# Reading an Interface Around a Histidine: a Minibinder Against a PTS EIIA Domain

The most distinctive residue of this site is a histidine on a strand of the target, a bacterial PTS EIIA type-2 domain-containing protein. EIIA domains of this kind relay phosphate through a histidine during sugar uptake. Around it lie greasy leucines and isoleucines, a second histidine and several positively charged side chains, so a binder has to satisfy oily and charged neighbours at close quarters.

The structures here are computer models, and whether each edit helped or hurt binding was likewise computed, never tested at the bench.

Target sequence: MLANQEEKWEKLKVLDFLDPASVVVDLAATHKRAALEELASLLEKSGKVRDAKATVDILLEREKLGSTGIGQGIAIPHAKTDQTTQVAAAFGLSRRGVQFDALDGEPVYIFFLLVAPPDAAGLHLKALARISRLLKDKFFRQSLRDVKDAVEVLKIIRDEDQY

Starting binder, a minibinder of 87 residues: EEREEERISEFKVKGKRYRVELRSISYREGDRTVTEYSASLVTLDGKPVPDKLIELQDDVLAYIPFLSINQLSYLLVEYLKKAALLQ

Modelled complex:
């Protein structure tokens, strides 16, 4: 029998909301605000958010409640905002590390920035959980850190995000 | 076989007292263990919890794949305290 609506929802993939144009592998930023600015700028340039500066301000308000640098070189900055009409992500890799106030006190190298409109709370949480599930795998994290370019990032995500 | 764990924490900010109950259930699905978490947050004076604290709780639980119940309980309480101070 055909899948119901919940099975369709369960097949959300990271590349459904991560546009190739929103991928960078050589973040220049050295600290939290600068990293958020670079990533939000990708979303603005790709048409995913209206105003990068406004988006950064909203992301920083979320960061004030508790850092999204969760340790092991990872941050998943995220917020709900009217700056976007759909769930959208940006990916960033820093070679040198960013001082992101991570929970383990270490630099962050891998960023998945996620934004969603306020009325997409369920989809926002599902997207966040999907990203987090992939990042739990240290092979996946190491593969991302070793990439040469954005094309390799997309290939790694596609290959690992099968379910 | 299923394993259930619970952590109950209380904290006080600006004279208001809160209780957080964090629960997990772990079970086998094929070759791997799956852990699912849920939480509840209440005030001990019977007044509603501010929506911002509930949203933050839900938000932090999305990070669950990385943390043990002890680590998650500690993180959740610390983030909720910071959020409550800003109210």
């Amino acid at each position: 029998m055909l899948a119901n609506q919940e099975e369709k929802w369960e097949k959300l993939k990271v590349l459904d909301f991560l546009d190739p144009a929103s991928v960078v592998v050589d973040l220049a930023a050295t600290h939290k605000r600068a990293a958020l600015e670079e990533l939000a700028s990708l979303l603005e340039k790709s048409g995913k958010v209206r105003d990068a500066k406004a988006t950064v301000d909203i992301l920083l308000e979320r960061e004030k409640l508790g850092s999204t640098g969760i340790g092991q070189g990872i941050a998943i900055p995220h917020a709900k905002t009217d700056q976007t009409t759909q769930v959208a992500a940006a990916f960033g890799l820093s070679r040198r590390g960013v001082q992101f106030d991570a929970l383990d006190g270490e630099p962050v190298y891998i960023f998945f920035l996620l934004v969603a409109p306020p009325d997409a709370a369920g989809l926002h949480l599902k997207a966040l959980a999907r990203i987090s599930r992939l990042l739990k795998d240290k092979f996946f994290r190491q593969s991302l850190r070793d990439v040469k370019d954005a094309v390799e990032v997309l290939k790694i995500i596609r290959d690992e995000d099968q379910y | 076989e299923e394993r259930e764990e619970e952590r109950i924490s209380e904290f006080k900010v600006k004279g208001k007292r809160y209780r957080v109950e964090l629960r997990s259930i772990s079970y086998r699905e094929g070759d791997r263990t799956v852990t699912e978490y849920s939480a509840s947050l209440v005030t001990l004076d019977g007044k509603p919890v501010p929506d911002k604290l509930i949203e933050l709780q839900d938000d932090v639980l999305a990070y669950i794949p990385f943390l043990s119940i002890n680590q998650l309980s500690y993180l959740l309480v610390e983030y909720l305290k910071k959020a409550a101070l800003l109210q």

The distinctive histidine is the target's His78. In the starting model, the binder met the site with two helices and the loop that follows the first. Each step below made one edit to the parent, meaning the best design so far. In p.Leu56Glu, for example, leucine at binder position 56 becomes glutamate.

## The first helix, from Leu65 to His78

Step 1 was p.Leu56Glu. Leu56, on the binder's first helix, packed against the target's Leu65. With glutamate there, the modelled interaction got weaker, and the parent stayed as it was. The new side chain could not be placed reliably, but a charge is probably a poor replacement for an oily group beside a leucine.

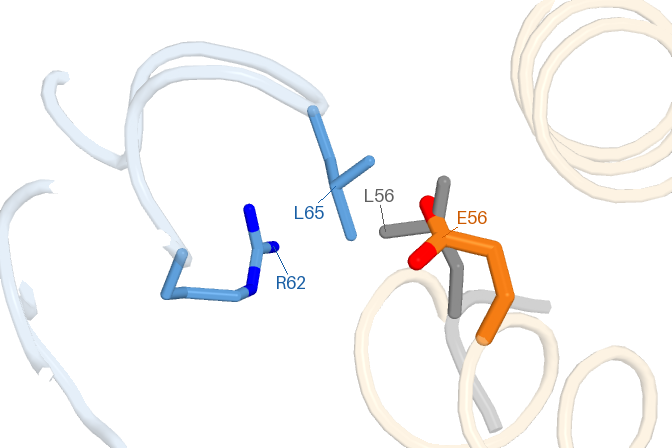
Binder edit p.Leu56Glu beside target residues Arg62 and Leu65, with the old side chain in gray, the new one in orange and the target's residues in blue. Only one of the repeated predictions is pictured each time, with dashes for its possible hydrogen bonds; the description keeps to bonds found in a majority of the models.

Step 2 moved along the same helix with p.Tyr63Glu. The parent's Tyr63 packed on the target's Thr68, Ile70 and His78, and also hydrogen-bonded to His78. The edit brought a predicted loss and was not kept. The model gave no dependable position for Glu63; a negative charge likely sits badly among these partly oily neighbours.

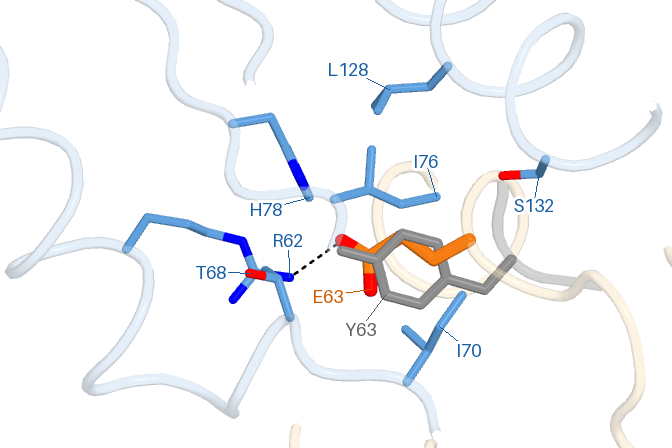
Binder edit p.Tyr63Glu, shown with target residues including Thr68, Ile70, His78 and Leu128.

Step 3 turned to the second helix with p.Lys82Trp. Lys82 made only light contact with the target's Leu65. Even so, tryptophan weakened the modelled interaction, and the parent was retained. Trp82's placement was uncertain, and so slight an original contact does not explain the result. The loss of lysine's positive charge is one possible factor.

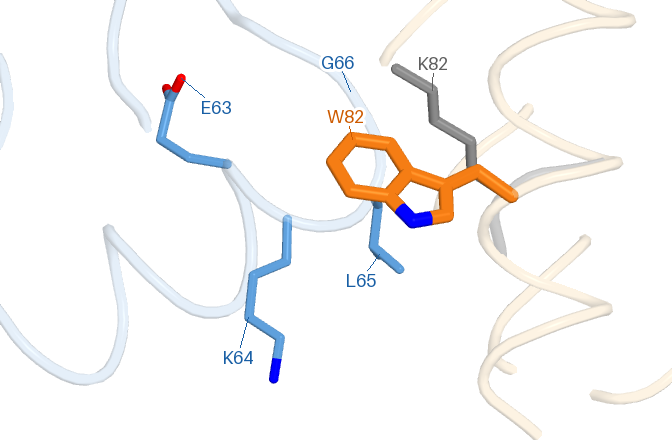
Binder edit p.Lys82Trp, laid onto the earlier design's pose, near target residues Glu63, Lys64, Leu65 and Gly66.

Step 4 returned to the tyrosine with p.Tyr63Arg, again replacing the side chain that touched Thr68, Ile70 and His78 on the target. The interaction was predicted to be weaker than the parent's, so the tyrosine remained. Arg63 had no trustworthy position in the model. Since this charge was positive and the one in step 2 negative, charge of either sign seems unwelcome here.

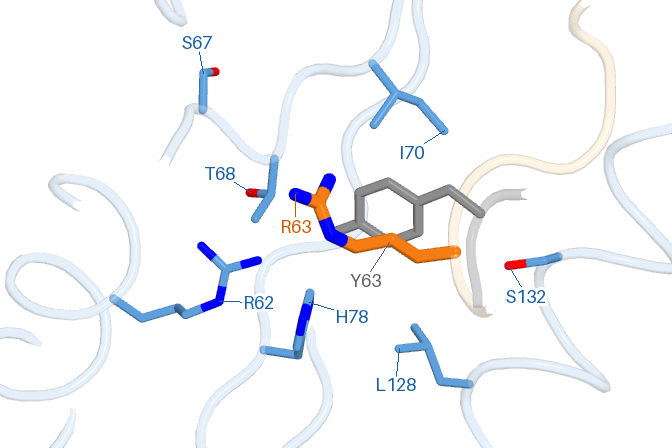
Binder edit p.Tyr63Arg, shown with target residues including Arg62, Thr68, Ile70 and His78.

## The loop, the helix end and the far helix

Step 5 was p.Pro65Ile, in the loop after the first helix. Pro65 packed on the target's Ser132 and Lys136. Isoleucine gave a predicted loss, and proline was kept. The model was unsure where Ile65 goes, and because both residues are nonpolar, oiliness alone does not account for the drop.

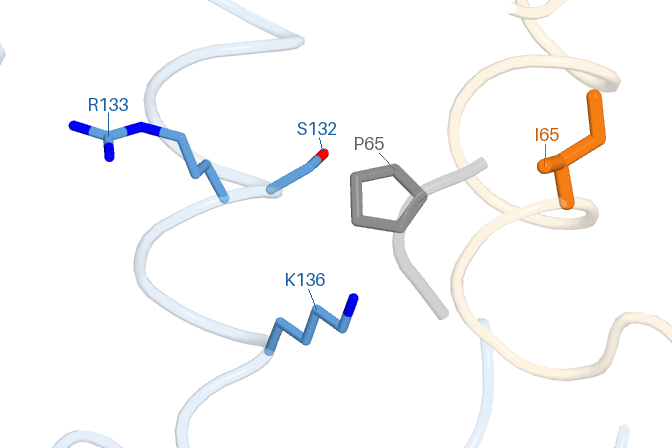
Binder edit p.Pro65Ile, laid onto the earlier design's pose, near target residues Ser132, Arg133 and Lys136.

Step 6 was p.Ala62Lys. Ala62, near the end of the first helix, packed on the target's Leu128, while its backbone hydrogen-bonded to Ser132. Lysine made the modelled interaction weaker, and the edit was dropped. Its new contacts could not be read with confidence. A long, charged side chain probably fits poorly where a small, nonpolar one met a leucine.

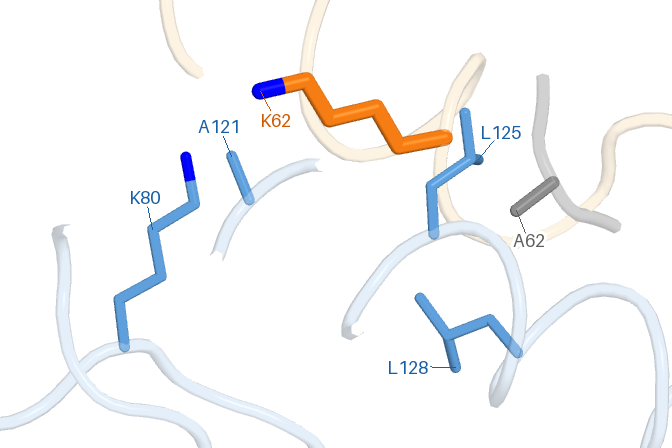
Binder edit p.Ala62Lys, shown with target residues Lys80, Ala121, Leu125 and Leu128.

Step 7 was p.Lys82Tyr, at the second-helix lysine that lightly touched the target's Leu65. Here too the prediction was a weaker interaction, and the parent did not change. Tyr82 was not reliably placed. Like tryptophan, tyrosine lacks lysine's positive charge, though the contacts do not show what that charge was doing.

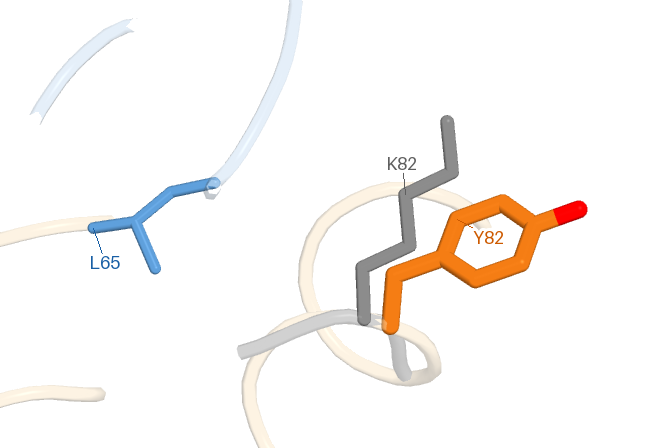
Binder edit p.Lys82Tyr, laid onto the earlier design's pose, near target residue Leu65.

Step 8 was p.Leu86Ile, close to the binder's C-terminal end, where Leu86 only grazed the target's Leu65. There was no clear predicted change, and leucine stayed. Although Ile86 could not be positioned with confidence, a level result is unsurprising for two nonpolar side chains of equal size at a light contact.

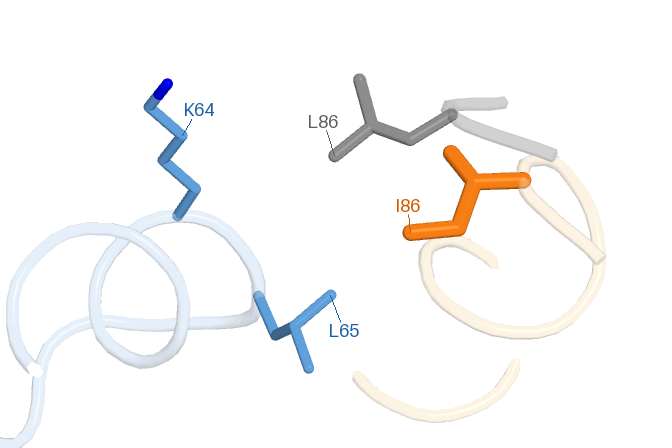
Binder edit p.Leu86Ile, shown with target residues Lys64 and Leu65.

## Beside the histidines

Step 9 was p.Asp59Asn. In the parent, Asp59 formed a salt bridge with the target's Arg62, and it both packed on and hydrogen-bonded to His78. Asparagine left the predicted interaction about level, so the parent was unchanged. Asn59 made only light contacts with the target's His78, His124, Leu125 and Leu128, while the binder's Tyr63 gained a hydrogen bond to Arg62. That new bond may have offset part of what the lost charge had provided.

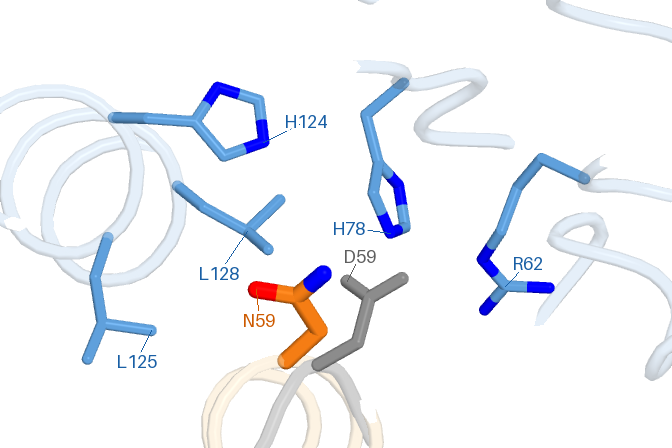
Binder edit p.Asp59Asn, shown with target residues Arg62, His78, His124, Leu125 and Leu128.

Step 10 was p.Tyr63Ser, again at the tyrosine that packed on Thr68, Ile70 and His78 and hydrogen-bonded to His78. This time there was a predicted gain, and the serine design became the new parent. Ser63 only lightly touched the target's Ile70, Ile76, His78, Leu128 and Ser132. Fewer contacts do not explain a stronger interaction; perhaps a small, uncharged residue simply suits this spot.

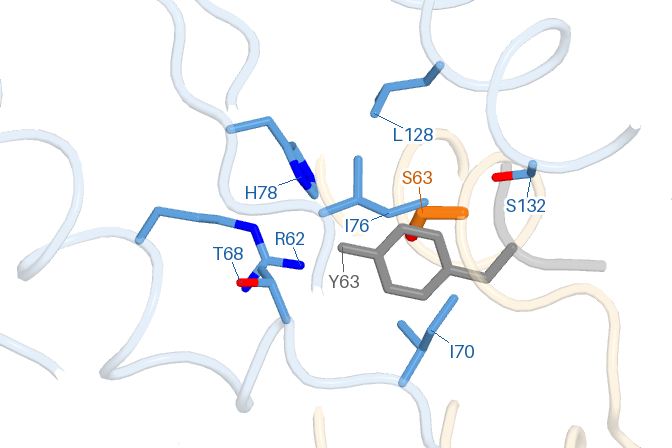
Binder edit p.Tyr63Ser, shown with target residues including Ile70, Ile76, His78, Leu128 and Ser132.

## Leu65 and Lys80 of the target

Step 11 was p.Leu56Phe, made on the parent carrying Ser63. Leu56 still packed on the target's Leu65. The modelled interaction stayed about as strong, and leucine was kept. Phe56 packed on both Arg62 and Leu65, which suggests that either large, nonpolar side chain can cover this patch.

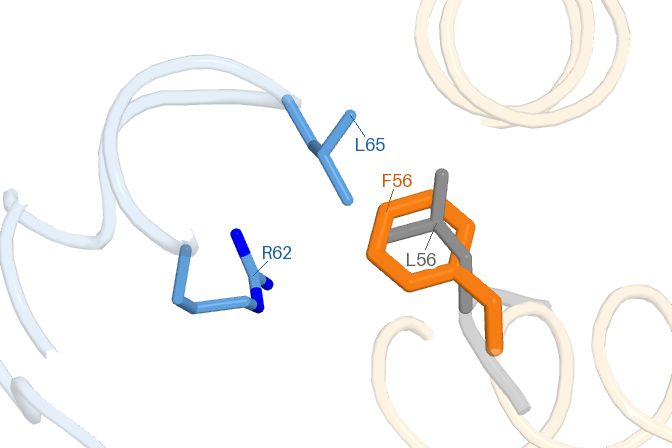
Binder edit p.Leu56Phe, shown with target residues Arg62 and Leu65.

Step 12 was p.Glu55Leu. Glu55, on the first helix, formed a salt bridge with the target's Lys80. Leucine produced a predicted loss, and glutamate remained. Leu55 was not confidently placed, but it carries no charge to pair with the lysine, a likely reason for the weakening.

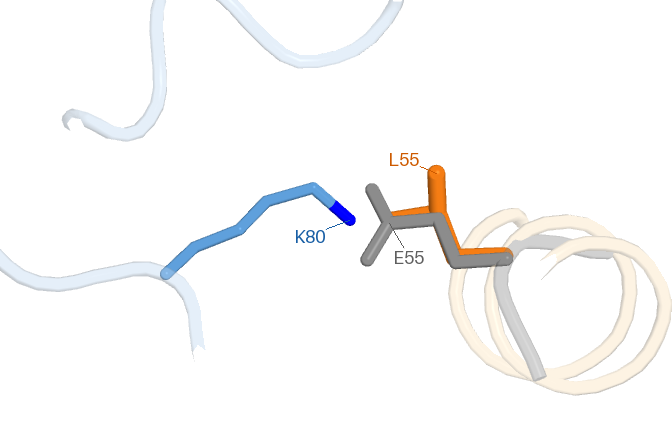
Binder edit p.Glu55Leu, shown with target residue Lys80.

Step 13 was p.Lys82Ala. In this parent, Lys82 lightly touched the target's Lys64 and Leu65. Alanine made the modelled interaction much weaker, and the edit was rejected. No reliable contacts were seen for Ala82. The size of the drop exceeds what such light contacts would suggest, although lysine's length and charge were both lost.

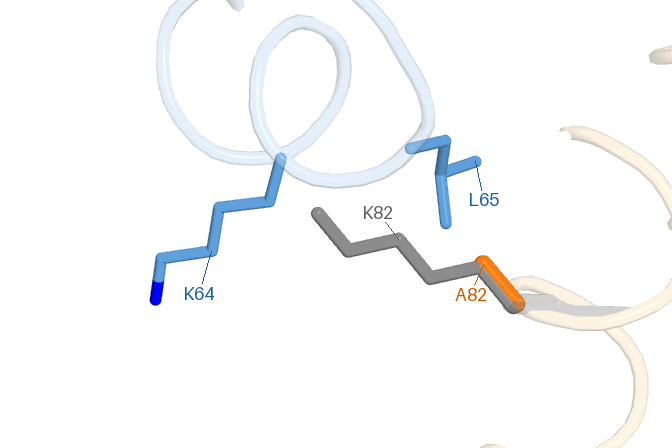
Binder edit p.Lys82Ala, laid onto the earlier design's pose, near target residues Lys64 and Leu65.

## Back to the loop and the first helix

Step 14 was p.Pro65Lys. Pro65 now packed on the target's Ile70, Ser132 and Lys136. Lysine brought no clear predicted change, so proline held its place. Lys65 packed on Ala129 instead, and the backbone hydrogen bond from the binder's Ala62 to Ser132 disappeared. Like charges may have discouraged contact between the new lysine and the target's Lys136.

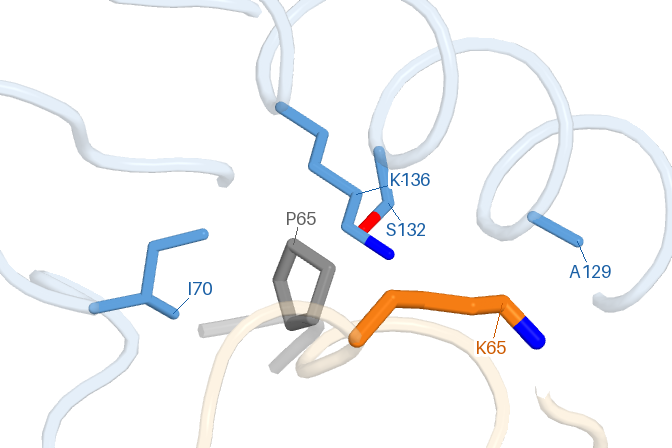
Binder edit p.Pro65Lys, shown with target residues Ile70, Ala129, Ser132 and Lys136.

Step 15 was p.Pro65Leu, at the same proline and with the same starting contacts. A predicted gain followed, and this design became the parent. The binder's Leu65 kept contact with the target's Ile70, Ser132 and Lys136 and added Leu135, while Ser63 now packed on Leu128. The extra nonpolar contact with Leu135 probably helped.

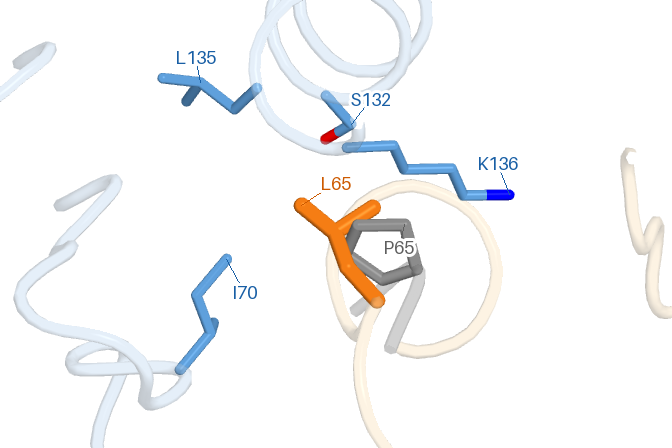
Binder edit p.Pro65Leu, shown with target residues Ile70, Ser132, Leu135 and Lys136.

Step 16 was p.Leu56Ala, at the binder leucine resting on the target's Leu65. The predicted loss was large, and the parent stood. Ala56 could not be placed dependably. Alanine is nonpolar too, but is probably too small to cover the surface that leucine covered.

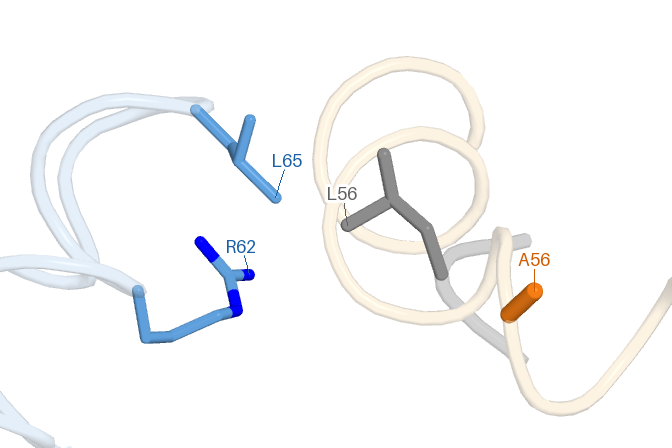
Binder edit p.Leu56Ala, laid onto the earlier design's pose, near target residues Arg62 and Leu65.

Step 17 was p.Ser63Leu, where Ser63 packed on the target's Leu128. Leucine weakened the modelled interaction, and serine was retained. Yet Leu63 packed on Thr68, Ile70, Ile76, His78 and Leu128, and its backbone hydrogen-bonded to Ser132. Nearby, the binder's Leu65 lost its contacts with Ile70 and Lys136 and gained one with Arg133. That disturbance may have cost more than the new contacts returned, but the contacts alone do not settle it.

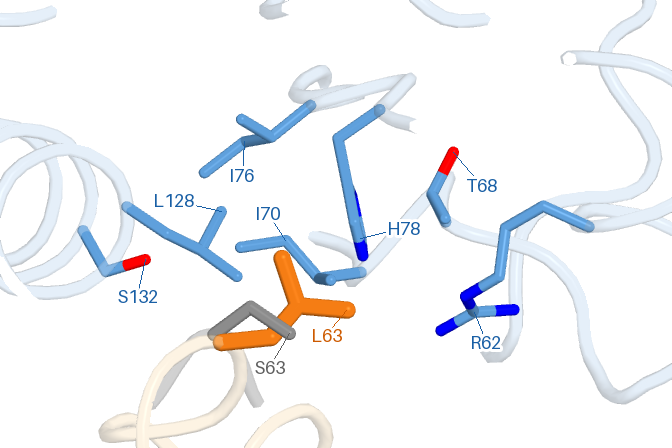
Binder edit p.Ser63Leu, shown with target residues including Thr68, Ile70, Ile76, His78 and Leu128.

Step 18 was p.Asp59Glu. In this parent, Asp59 packed on the target's His78. Glutamate gave a large predicted gain and was carried forward. Glu59 packed on His78, His124 and Leu128, formed a salt bridge with Lys80 and hydrogen-bonded to His124. Elsewhere, the binder's Leu56 gained contact with Arg62, Ala62 with Ala129 and Ile64 with Leu103, while Phe66 lost Ile74. Glutamate keeps aspartate's charge on a longer side chain, which probably helped it engage Lys80.

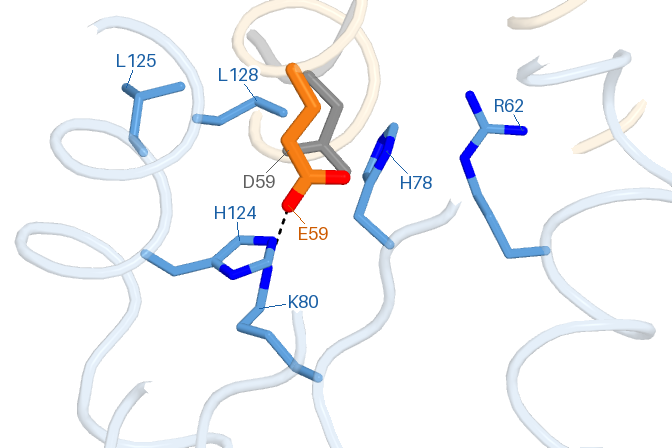
Binder edit p.Asp59Glu, shown with target residues including His78, Lys80, His124 and Leu128.

## The complete interface

The best design overall was the one from step 18, carrying p.Tyr63Ser, p.Pro65Leu and p.Asp59Glu. Its interaction was predicted to be much stronger than the starting design's.

Final binder: EEREEERISEFKVKGKRYRVELRSISYREGDRTVTEYSASLVTLDGKPVPDKLIELQDEVLASILFLSINQLSYLLVEYLKKAALLQ

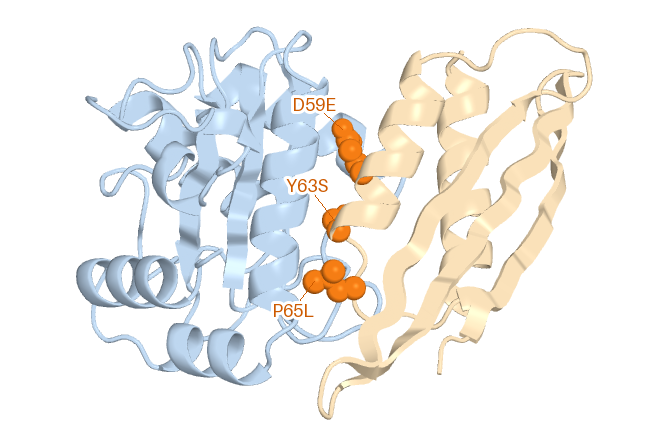
The whole final complex, with the target in pale blue, the binder in pale orange and the side chains that differ from the start as orange spheres.

## What this target wants from a binder

The predictions favor negative charge facing the target's Lys80. Glu55 and Glu59 both pair with it in the final model, and losing the charge at 55 was costly. At 59, length seems to matter as well: glutamate did far better than aspartate, while asparagine, tried in an earlier parent, was about level with it.

The target's Leu65 calls for a large, nonpolar side chain at binder position 56. Leucine and phenylalanine were about equal; glutamate was worse and alanine much worse. Lysine is favored at position 82, where tryptophan, tyrosine and alanine all lost, though the contacts do not fully say why.

Near Ile70 and Leu128, position 63 favored small, uncharged serine over tyrosine and leucine, and both charged residues lost to tyrosine. More contact was not better there. Position 62 favored small alanine over lysine.

In the loop, leucine was best at position 65, reaching Ile70 and Leu135. Isoleucine's loss warns against treating all oily residues as equals, although it was tested in an earlier parent. The features to avoid, then, are charge at 56 or 63, a shortened side chain at 56 or 82, and bulk at 63.